# Side-chain swaps in a minibinder against an acetyltransferase

How can a small helical protein fit a surface where charged side chains, hydrophobic patches and exposed backbone lie side by side? Covering nonpolar atoms generally pays, but polar groups that lose water need new partners. A site on L-2,4-diaminobutyric acid acetyltransferase from Actinomycetes poses this problem for a 94-residue minibinder. All structures and binding effects here come from prediction, not laboratory measurement.

Target sequence: MIGTIAFRAPRPDEGAQLWELARDSERLDLNTPYAYMLWARDFRETTVVADVDDELVGFVTGFLRPEDPTTLMIWQVAVDESQRGRGIAGRMLDELASRTGAAAVETTITRANEASVRLFASFAERRGAEHTVTDLFAPEHFPGTEGEWEAELLHRIAPLRPEPREETEALDALEEAIR

Starting binder: DDDDFDDEDDAGLSEEELYEKMLRREMIILNRSIKRIKKKLKKSDEVIEEYKKEGNKKKVKTIKLAQKVLKKRETAVYKSKDKVLKKMEKRKKQ

In silico complex, binder last:
């Protein structure tokens, strides 16, 4: 029997668990545990976690841009390896966009990070939104020696529509009918 | 499925080669999205005809709404695709 997936805001004391999941993903820039503690406590409204059978298996950390609070900036997305392939990352993005009511989603992605490009392109498709990519942080913006940092490209997905209930129901009805 | 990408290590690729690879991957994702949408639209036409034969006007209206949503999604994907194609064309001229 496949475990039930639940989505929620993190509890303030779950920062260490978020850090451990980021560490174990092996695909994220691992920040200090302190960063994840701040997100679990002070950015709870723009953070979502996923549980399977009461085990925390995924998260999305983000924030509303201070200069444009209708834009949700996504910082990191993580899903435990054992739970990948179930659409959890995309569902966490959907949950967070709905919860915040954001008019746009932004994130930065390096050119080599194909999994993230796929994730956000699929999110844009489900929203019927345009997906644009522009330069944001060049390698020379970062400290340190040449070649140490990759460029971060801005991915912007807008406009996000509120999903009318009847449209969601109609799509579900079609899916059921073509089974 | 979103899992069909070549996961080959990108170490050693120039910024230009990584950008070209990214554009090719975006095209693959976008074309797959269009294909899925078109397949659902074709099947939805068959579903509508079946409900019409049953006299089920409410379900016909519901499936037509789903078609409208899918067509909006298709339009957005084509717009994204046009942007990628323009970027690929610029690189060929350089």

Each trial makes swaps in the working design, the best binder up to that point, and is compared with it.

## R25->E, I37->V and A76->R

In binder helix 2, R25 forms a salt bridge with target E114 and I37 grazes target E125; in helix 3, A76 rests on target G128. What do these swaps do?

Computed binding holds about level, and the starting design stays. The pose shifts: E25 pairs with target R118 but sits near target E114, so attraction and repulsion may cancel. V37 has no steady contact, while R76 still meets the glycine.

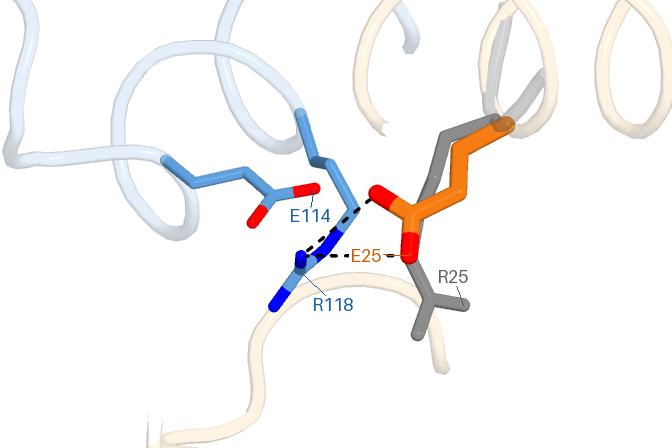
R25->E near target E114 and R118, with the old binder laid onto the new pose (old side chain gray, new orange, target residues blue). These views use one predicted model apiece and draw its polar contacts as dashes; the description keeps to bonds found in a majority of the models.

## D7->L, L65->M and A66->M

Binder D7, in helix 1, lies near target E114. In helix 3, L65 touches target E166, E167 and A170, and A66 touches target A170, L171 and L174. How do these nonpolar replacements fare?

Computed binding goes down sharply. No reliable pose emerges, so crowding at position 66 is only a guess.

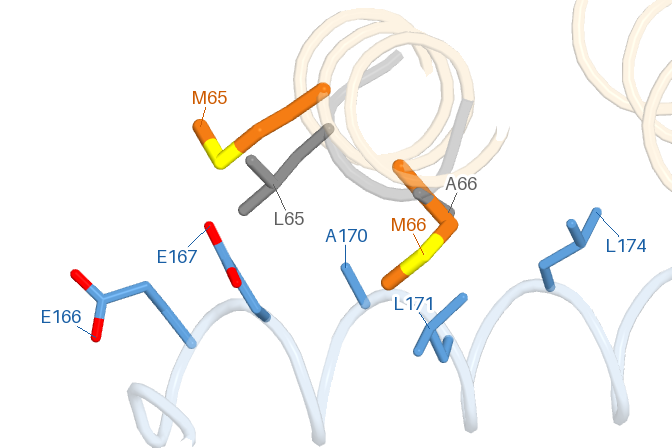
A66->M and L65->M laid onto the earlier pose, by target E166, E167, A170, L171 and L174.

## E26->F, A66->K and K83->M

Binder E26 skims target V133, A66 sits against a target helix, and K83 pairs with target E130 while touching target T132. What follows when all three change?

The variant badly underperforms in silico and cannot be placed with confidence. Lysine, like methionine, may be too long for position 66, though removing a salt bridge could also matter.

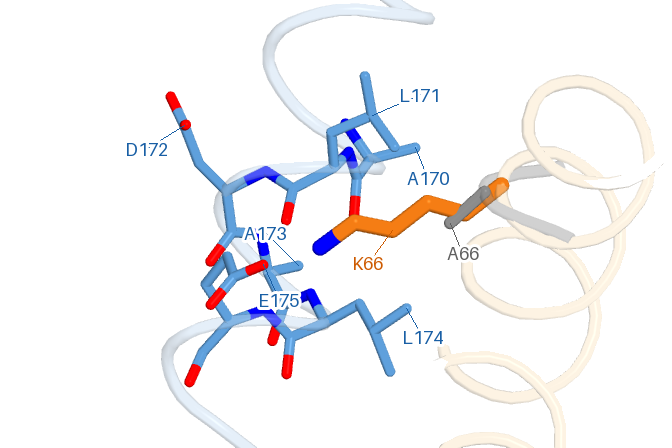
A66->K laid onto the earlier pose, by target A170, L171 and L174.

## D3->Q, E26->Y and K43->L

Binder D3, in the opening loop, brushes target R118. Along helix 2, E26 hardly reaches target V133 and K43 lies against target I178. What comes of removing these charges?

Computed binding goes up, and this becomes the working design. Y26 contacts target V117, H131 and V133 and hydrogen-bonds to the histidine, while Q3 and L43 keep the old contacts. The tyrosine is the likeliest contributor, though it is not tested alone.

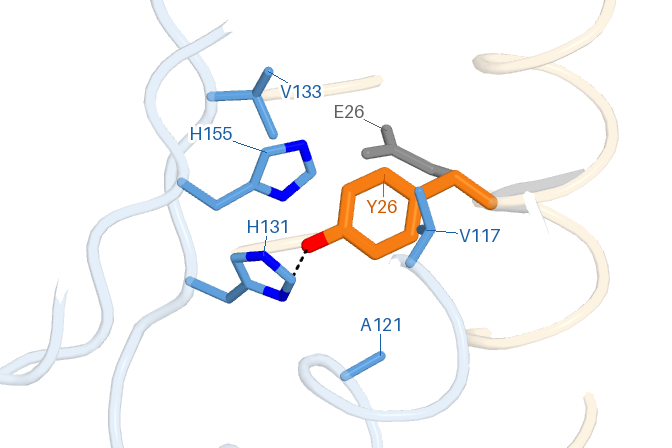
E26->Y among target V117, H131 and V133.

## E15->P

Binder E15, early in helix 2, forms a salt bridge with target R111. How does proline do here?

It underperforms in silico. P15 makes no lasting target contact, suggesting that the charge pair is useful, although proline may also alter the helix.

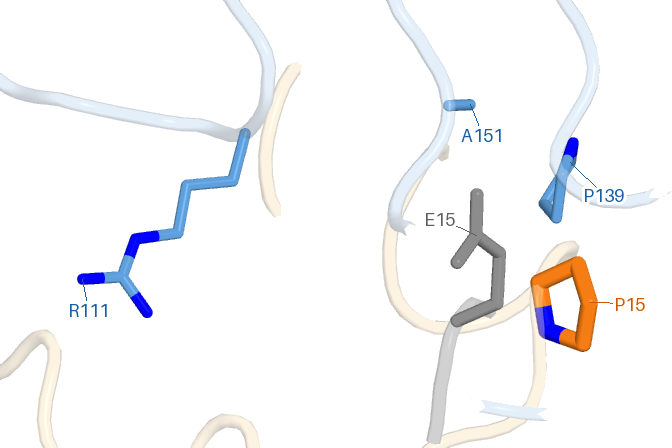
E15->P near target R111, P139 and A151.

## L43->F

Binder L43 leans on target I178. What does an aromatic ring change?

Computed binding is essentially unchanged, so leucine stays. F43 touches target A177 as well, but the extra coverage apparently adds little.

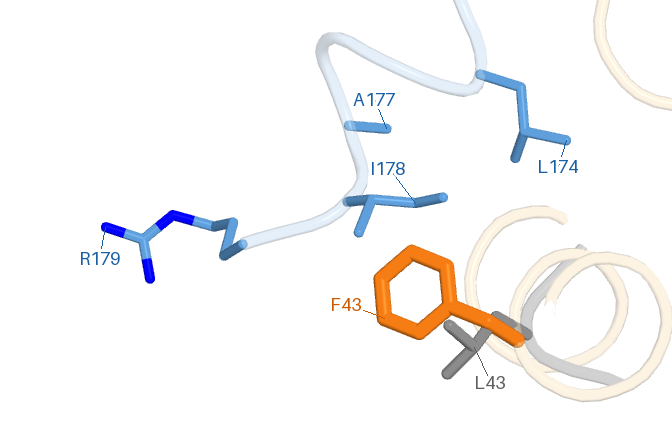
L43->F beside target L174, A177 and I178.

## L43->K, A76->V and V77->L

Binder L43 meets target I178; in helix 3, A76 covers target G128 and A129, and V77 touches target E125. Which way do these swaps move the prediction?

Computed binding goes down. K43 keeps its partner and V76 adds target E130, but L77 nearly loses target E125, and binder I37 and R73 stop packing against it. Added bulk may disturb the fit, or the restored lysine may carry a cost.

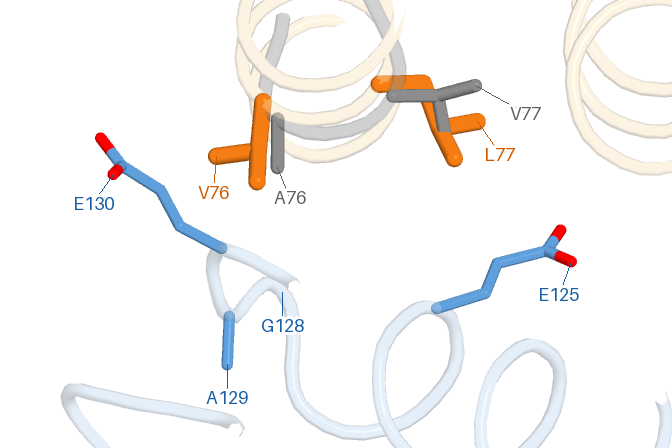
A76->V and V77->L by target E125, G128, A129 and E130.

## K72->R

Binder K72, in helix 3, only brushes target R127 and R161. Does it matter which positive side chain sits here?

Arginine outperforms lysine in silico and joins the working design. R72 forms a salt bridge with target E167 and lies against target R161. Its broad guanidinium group probably reaches the acid well enough to outweigh the neighboring positive charge.

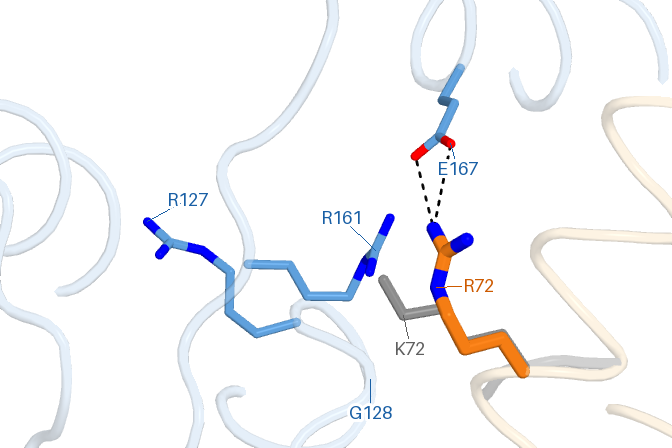
K72->R among target R127, R161 and E167.

## M22->Y, R72->F and K79->E

Binder M22, in helix 2, touches target R111, while R72 and K79 pair with target E167 and E130, respectively. What do two rings and a charge reversal bring?

Computed binding goes down steeply. Y22 spreads over target R111, V133, L153 and H155, and F72 meets target G128 and R161, but both salt bridges vanish and E79 faces another acid. These electrostatic costs may mask any benefit at position 22.

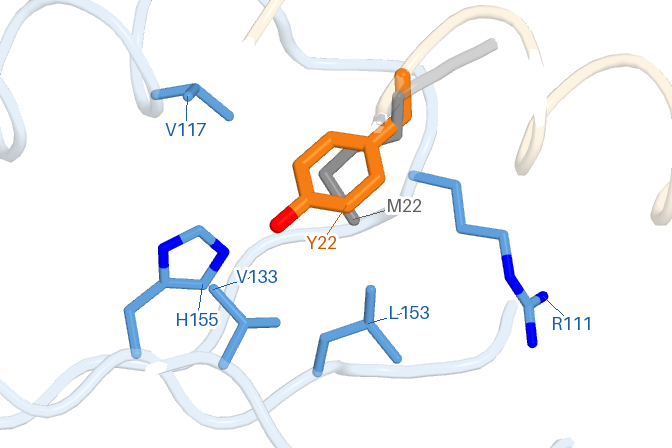
M22->Y among target R111, V133, L153 and H155.

## S33->R, I37->N and S80->H

Binder S33 hydrogen-bonds to target E125, which binder I37 also touches. In helix 3, S80 hydrogen-bonds to the backbone of target H131. How does this trio of swaps perform?

It underperforms in silico by a wide margin. R33 gains a salt bridge to target E125, but N37 loses contact and H80 bonds instead to the backbone of target A129 and E130. Lost packing or the relocated hydrogen bonding could be responsible.

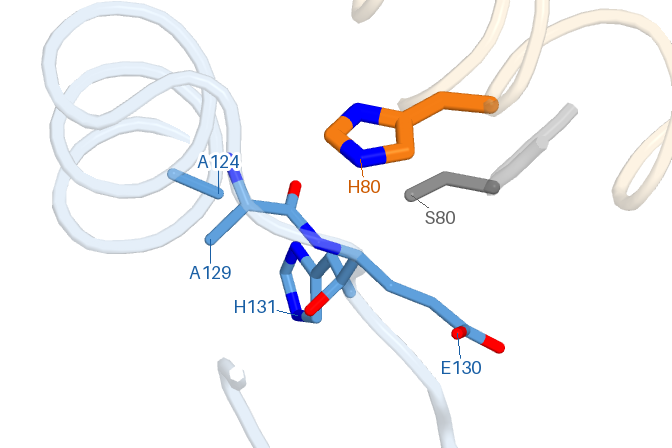
S80->H beside target A129, E130 and H131.

## D4->L, L65->V and V69->L

Binder D4 grazes target R118, L65 spans target E166, E167 and A170, and V69 meets target E167 and L171. What does reshaping these contacts do?

The variant underperforms in silico. L4 only skims target E114, V65 no longer reaches target E166, and L69 keeps the same partners. Binder A66 also loses target L171, hinting that the helices mesh less well.

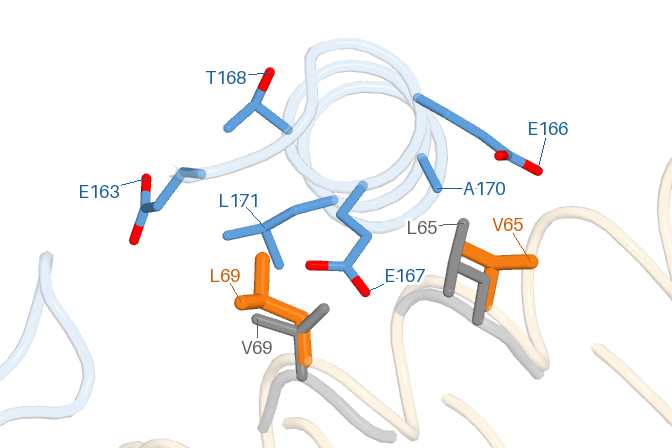
L65->V and V69->L against target E166, E167, A170 and L171.

## D10->E, I37->V and K83->I

Binder D10 brushes target A112, I37 rests on target E125, and K83 engages target E130 and T132. Where do these swaps lead?

Computed binding goes far down. E10 remains peripheral, V37 scarcely reaches its partner, and I83 keeps the threonine contact without the salt bridge. That missing charge pair is a plausible cause, alongside thinner packing at position 37.

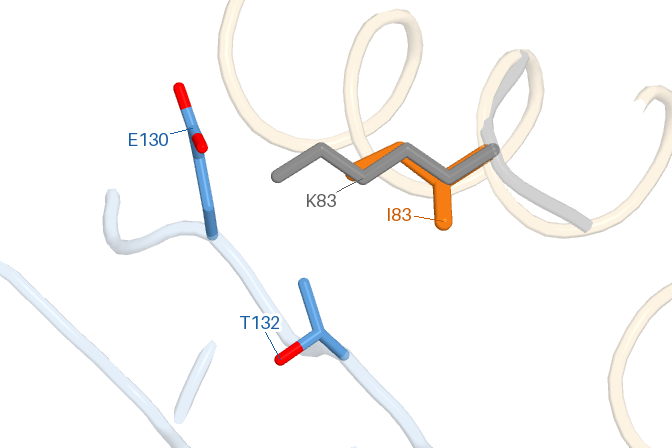
K83->I beside target E130 and T132.

## E15->P, I29->R and L70->K

Binder E15 pairs with target R111, I29 lies on target V117 and R118, and L70 meets target L171. What happens with a proline and two positive charges?

The design underperforms heavily in silico, with no dependable pose. Proline alone costs less in its earlier trial, so placing charges at nonpolar contacts probably adds to the damage.

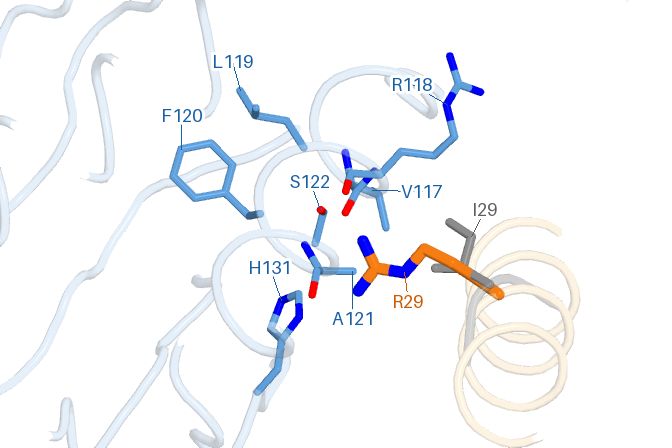
I29->R laid onto the earlier pose, near target V117, R118 and A121.

## Y26->A, L70->A and R72->K

Binder Y26 hydrogen-bonds to target H131 and touches two nearby valines, L70 contacts target L171, and R72 pairs with target E167. What is the effect of smaller side chains?

Computed binding goes down greatly, and the binder's placement becomes uncertain. Lysine undoes an earlier gain, and the alanines presumably give up packing, but their shares cannot be separated.

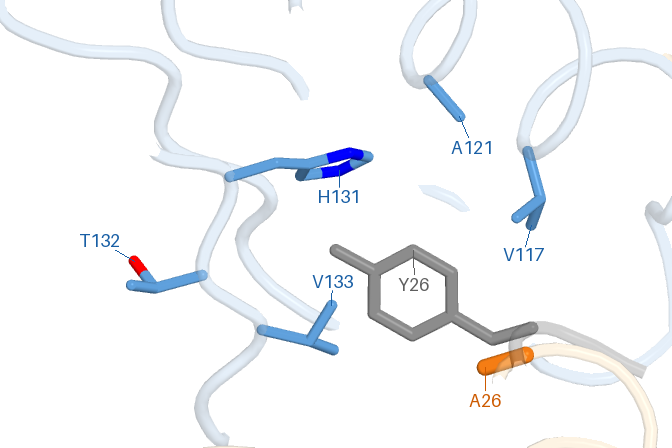
Y26->A laid onto the earlier pose, by target V117, H131 and V133.

## R25->Q, R36->Y and R72->L

Binder R25, R36 and R72 form salt bridges with target E114, E125 and E167, respectively. How do neutral residues compare?

They underperform severely in silico. The pose shifts, Q25 and Y36 merely graze target E114 and E175, and L72 has no stable partner. Together, the arginines seem to hold the binder in register.

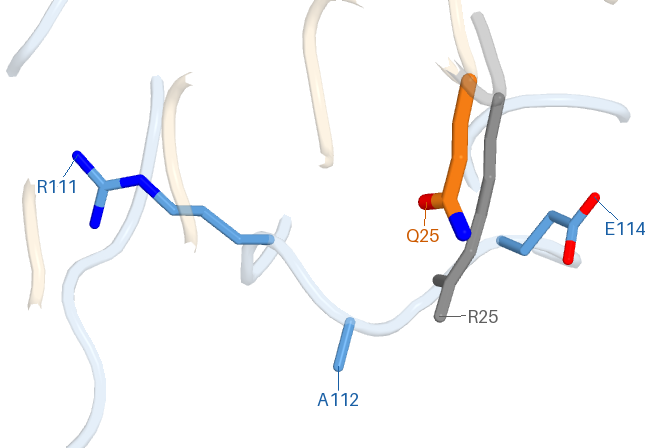
R25->Q near target R111, A112 and E114.

## D6->L and L65->D

Binder D6, in helix 1, has no regular target contact, whereas L65 lies across target E166, E167 and A170. What if they trade side chains?

Computed binding goes down. L6 stays unengaged, and D65 retains only a faint touch on target A170. A short acid likely suits this spot poorly, offering less packing beside two glutamates.

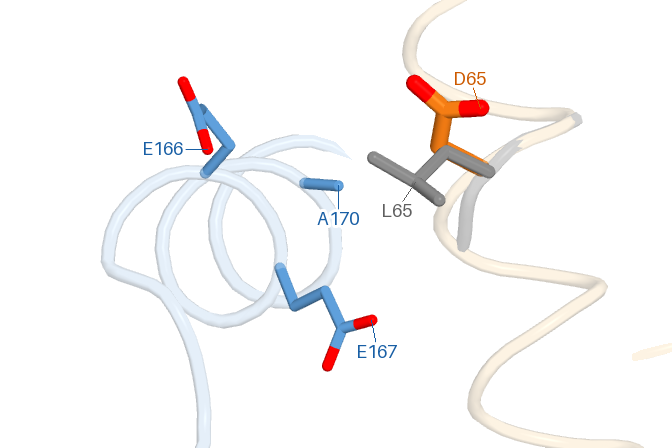
L65->D by target E166, E167 and A170.

## S80->A

Binder S80 rests against target H131 and hydrogen-bonds to its backbone. What does removing the hydroxyl do?

Computed binding goes down dramatically. A80 hardly contacts the histidine, and the hydrogen bond is gone. Because this swap comes alone, it points strongly to that bond as an anchor.

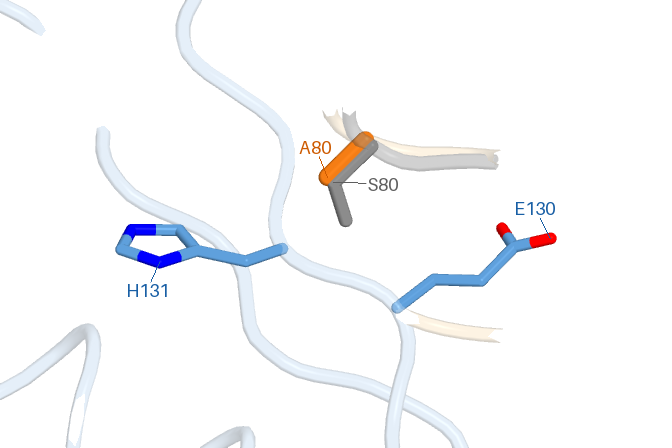
S80->A beside target E130 and H131.

## M22->F and M27->I

In binder helix 2, M22 touches target R111 and M27 has no steady target partner. What follows from replacing both methionines?

The variant outperforms the working design in silico, and both swaps are kept. F22 contacts target R111, V117, V133, L153 and H155, while I27 stays off the interface. Binder E15 gains a backbone hydrogen bond to target R111, though Y26 cedes target V117. Filling this largely nonpolar patch probably explains the gain, but I27 may contribute. Tyrosine's poor showing at position 22 could reflect its companion swaps or its hydroxyl.

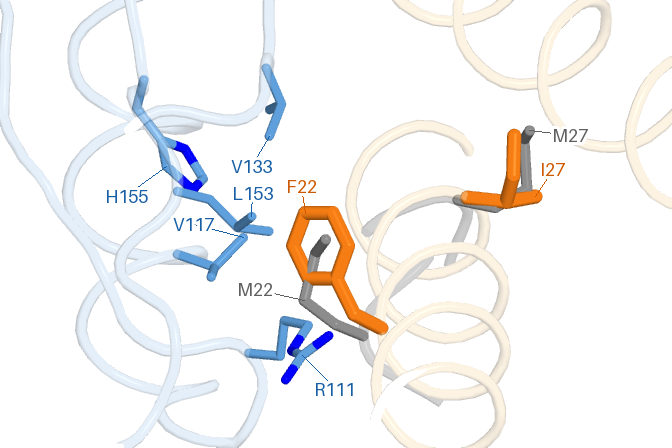
M22->F and M27->I with target R111, V117, V133, L153 and H155.

## What this target wants from a binder

The best design carries D3->Q, M22->F, E26->Y, M27->I, K43->L and K72->R, and it far outperforms the start in silico.

Final binder: DDQDFDDEDDAGLSEEELYEKFLRRYIIILNRSIKRIKKKLKLSDEVIEEYKKEGNKKKVKTIKLAQKVLKRRETAVYKSKDKVLKKMEKRKKQ

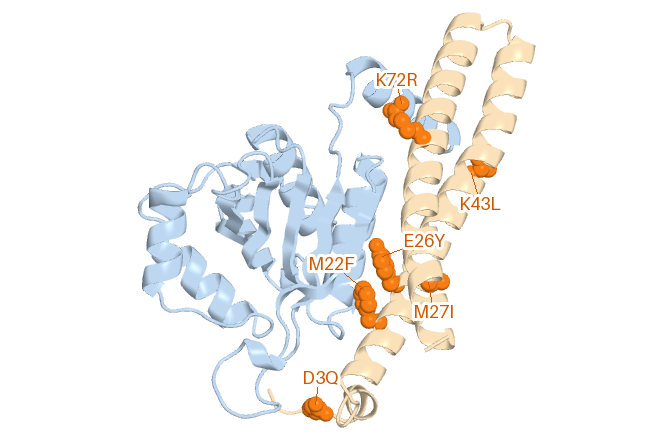
The final complex, with the target pale blue, the binder pale orange and side chains that differ from the start as orange spheres.

The predictions favor aromatic rings against the target's strands: binder F22 over the patch around target V133 and L153, and Y26 hydrogen-bonded to target H131. They also favor a small hydroxyl at binder position 80, where serine reaches that histidine's backbone.

Along the target's helices, the preferred designs keep nonpolar side chains at binder I29, I37, L65, V69 and L70, with a small alanine at 66 and either leucine or phenylalanine at 43. Complementary charges surround this packing: binder E15 faces target R111, and binder R25, R36, R72 and K83 face target E114, E125, E167 and E130, respectively. Single swaps support the pairs at 15 and 72; the others rest on combined swaps.

The predictions argue against removing the serine hydroxyl at 80 and, less directly, against bulk at 66, charge at 29 or 70, acids at 65 or 79, and giving up salt bridges for nonpolar contact.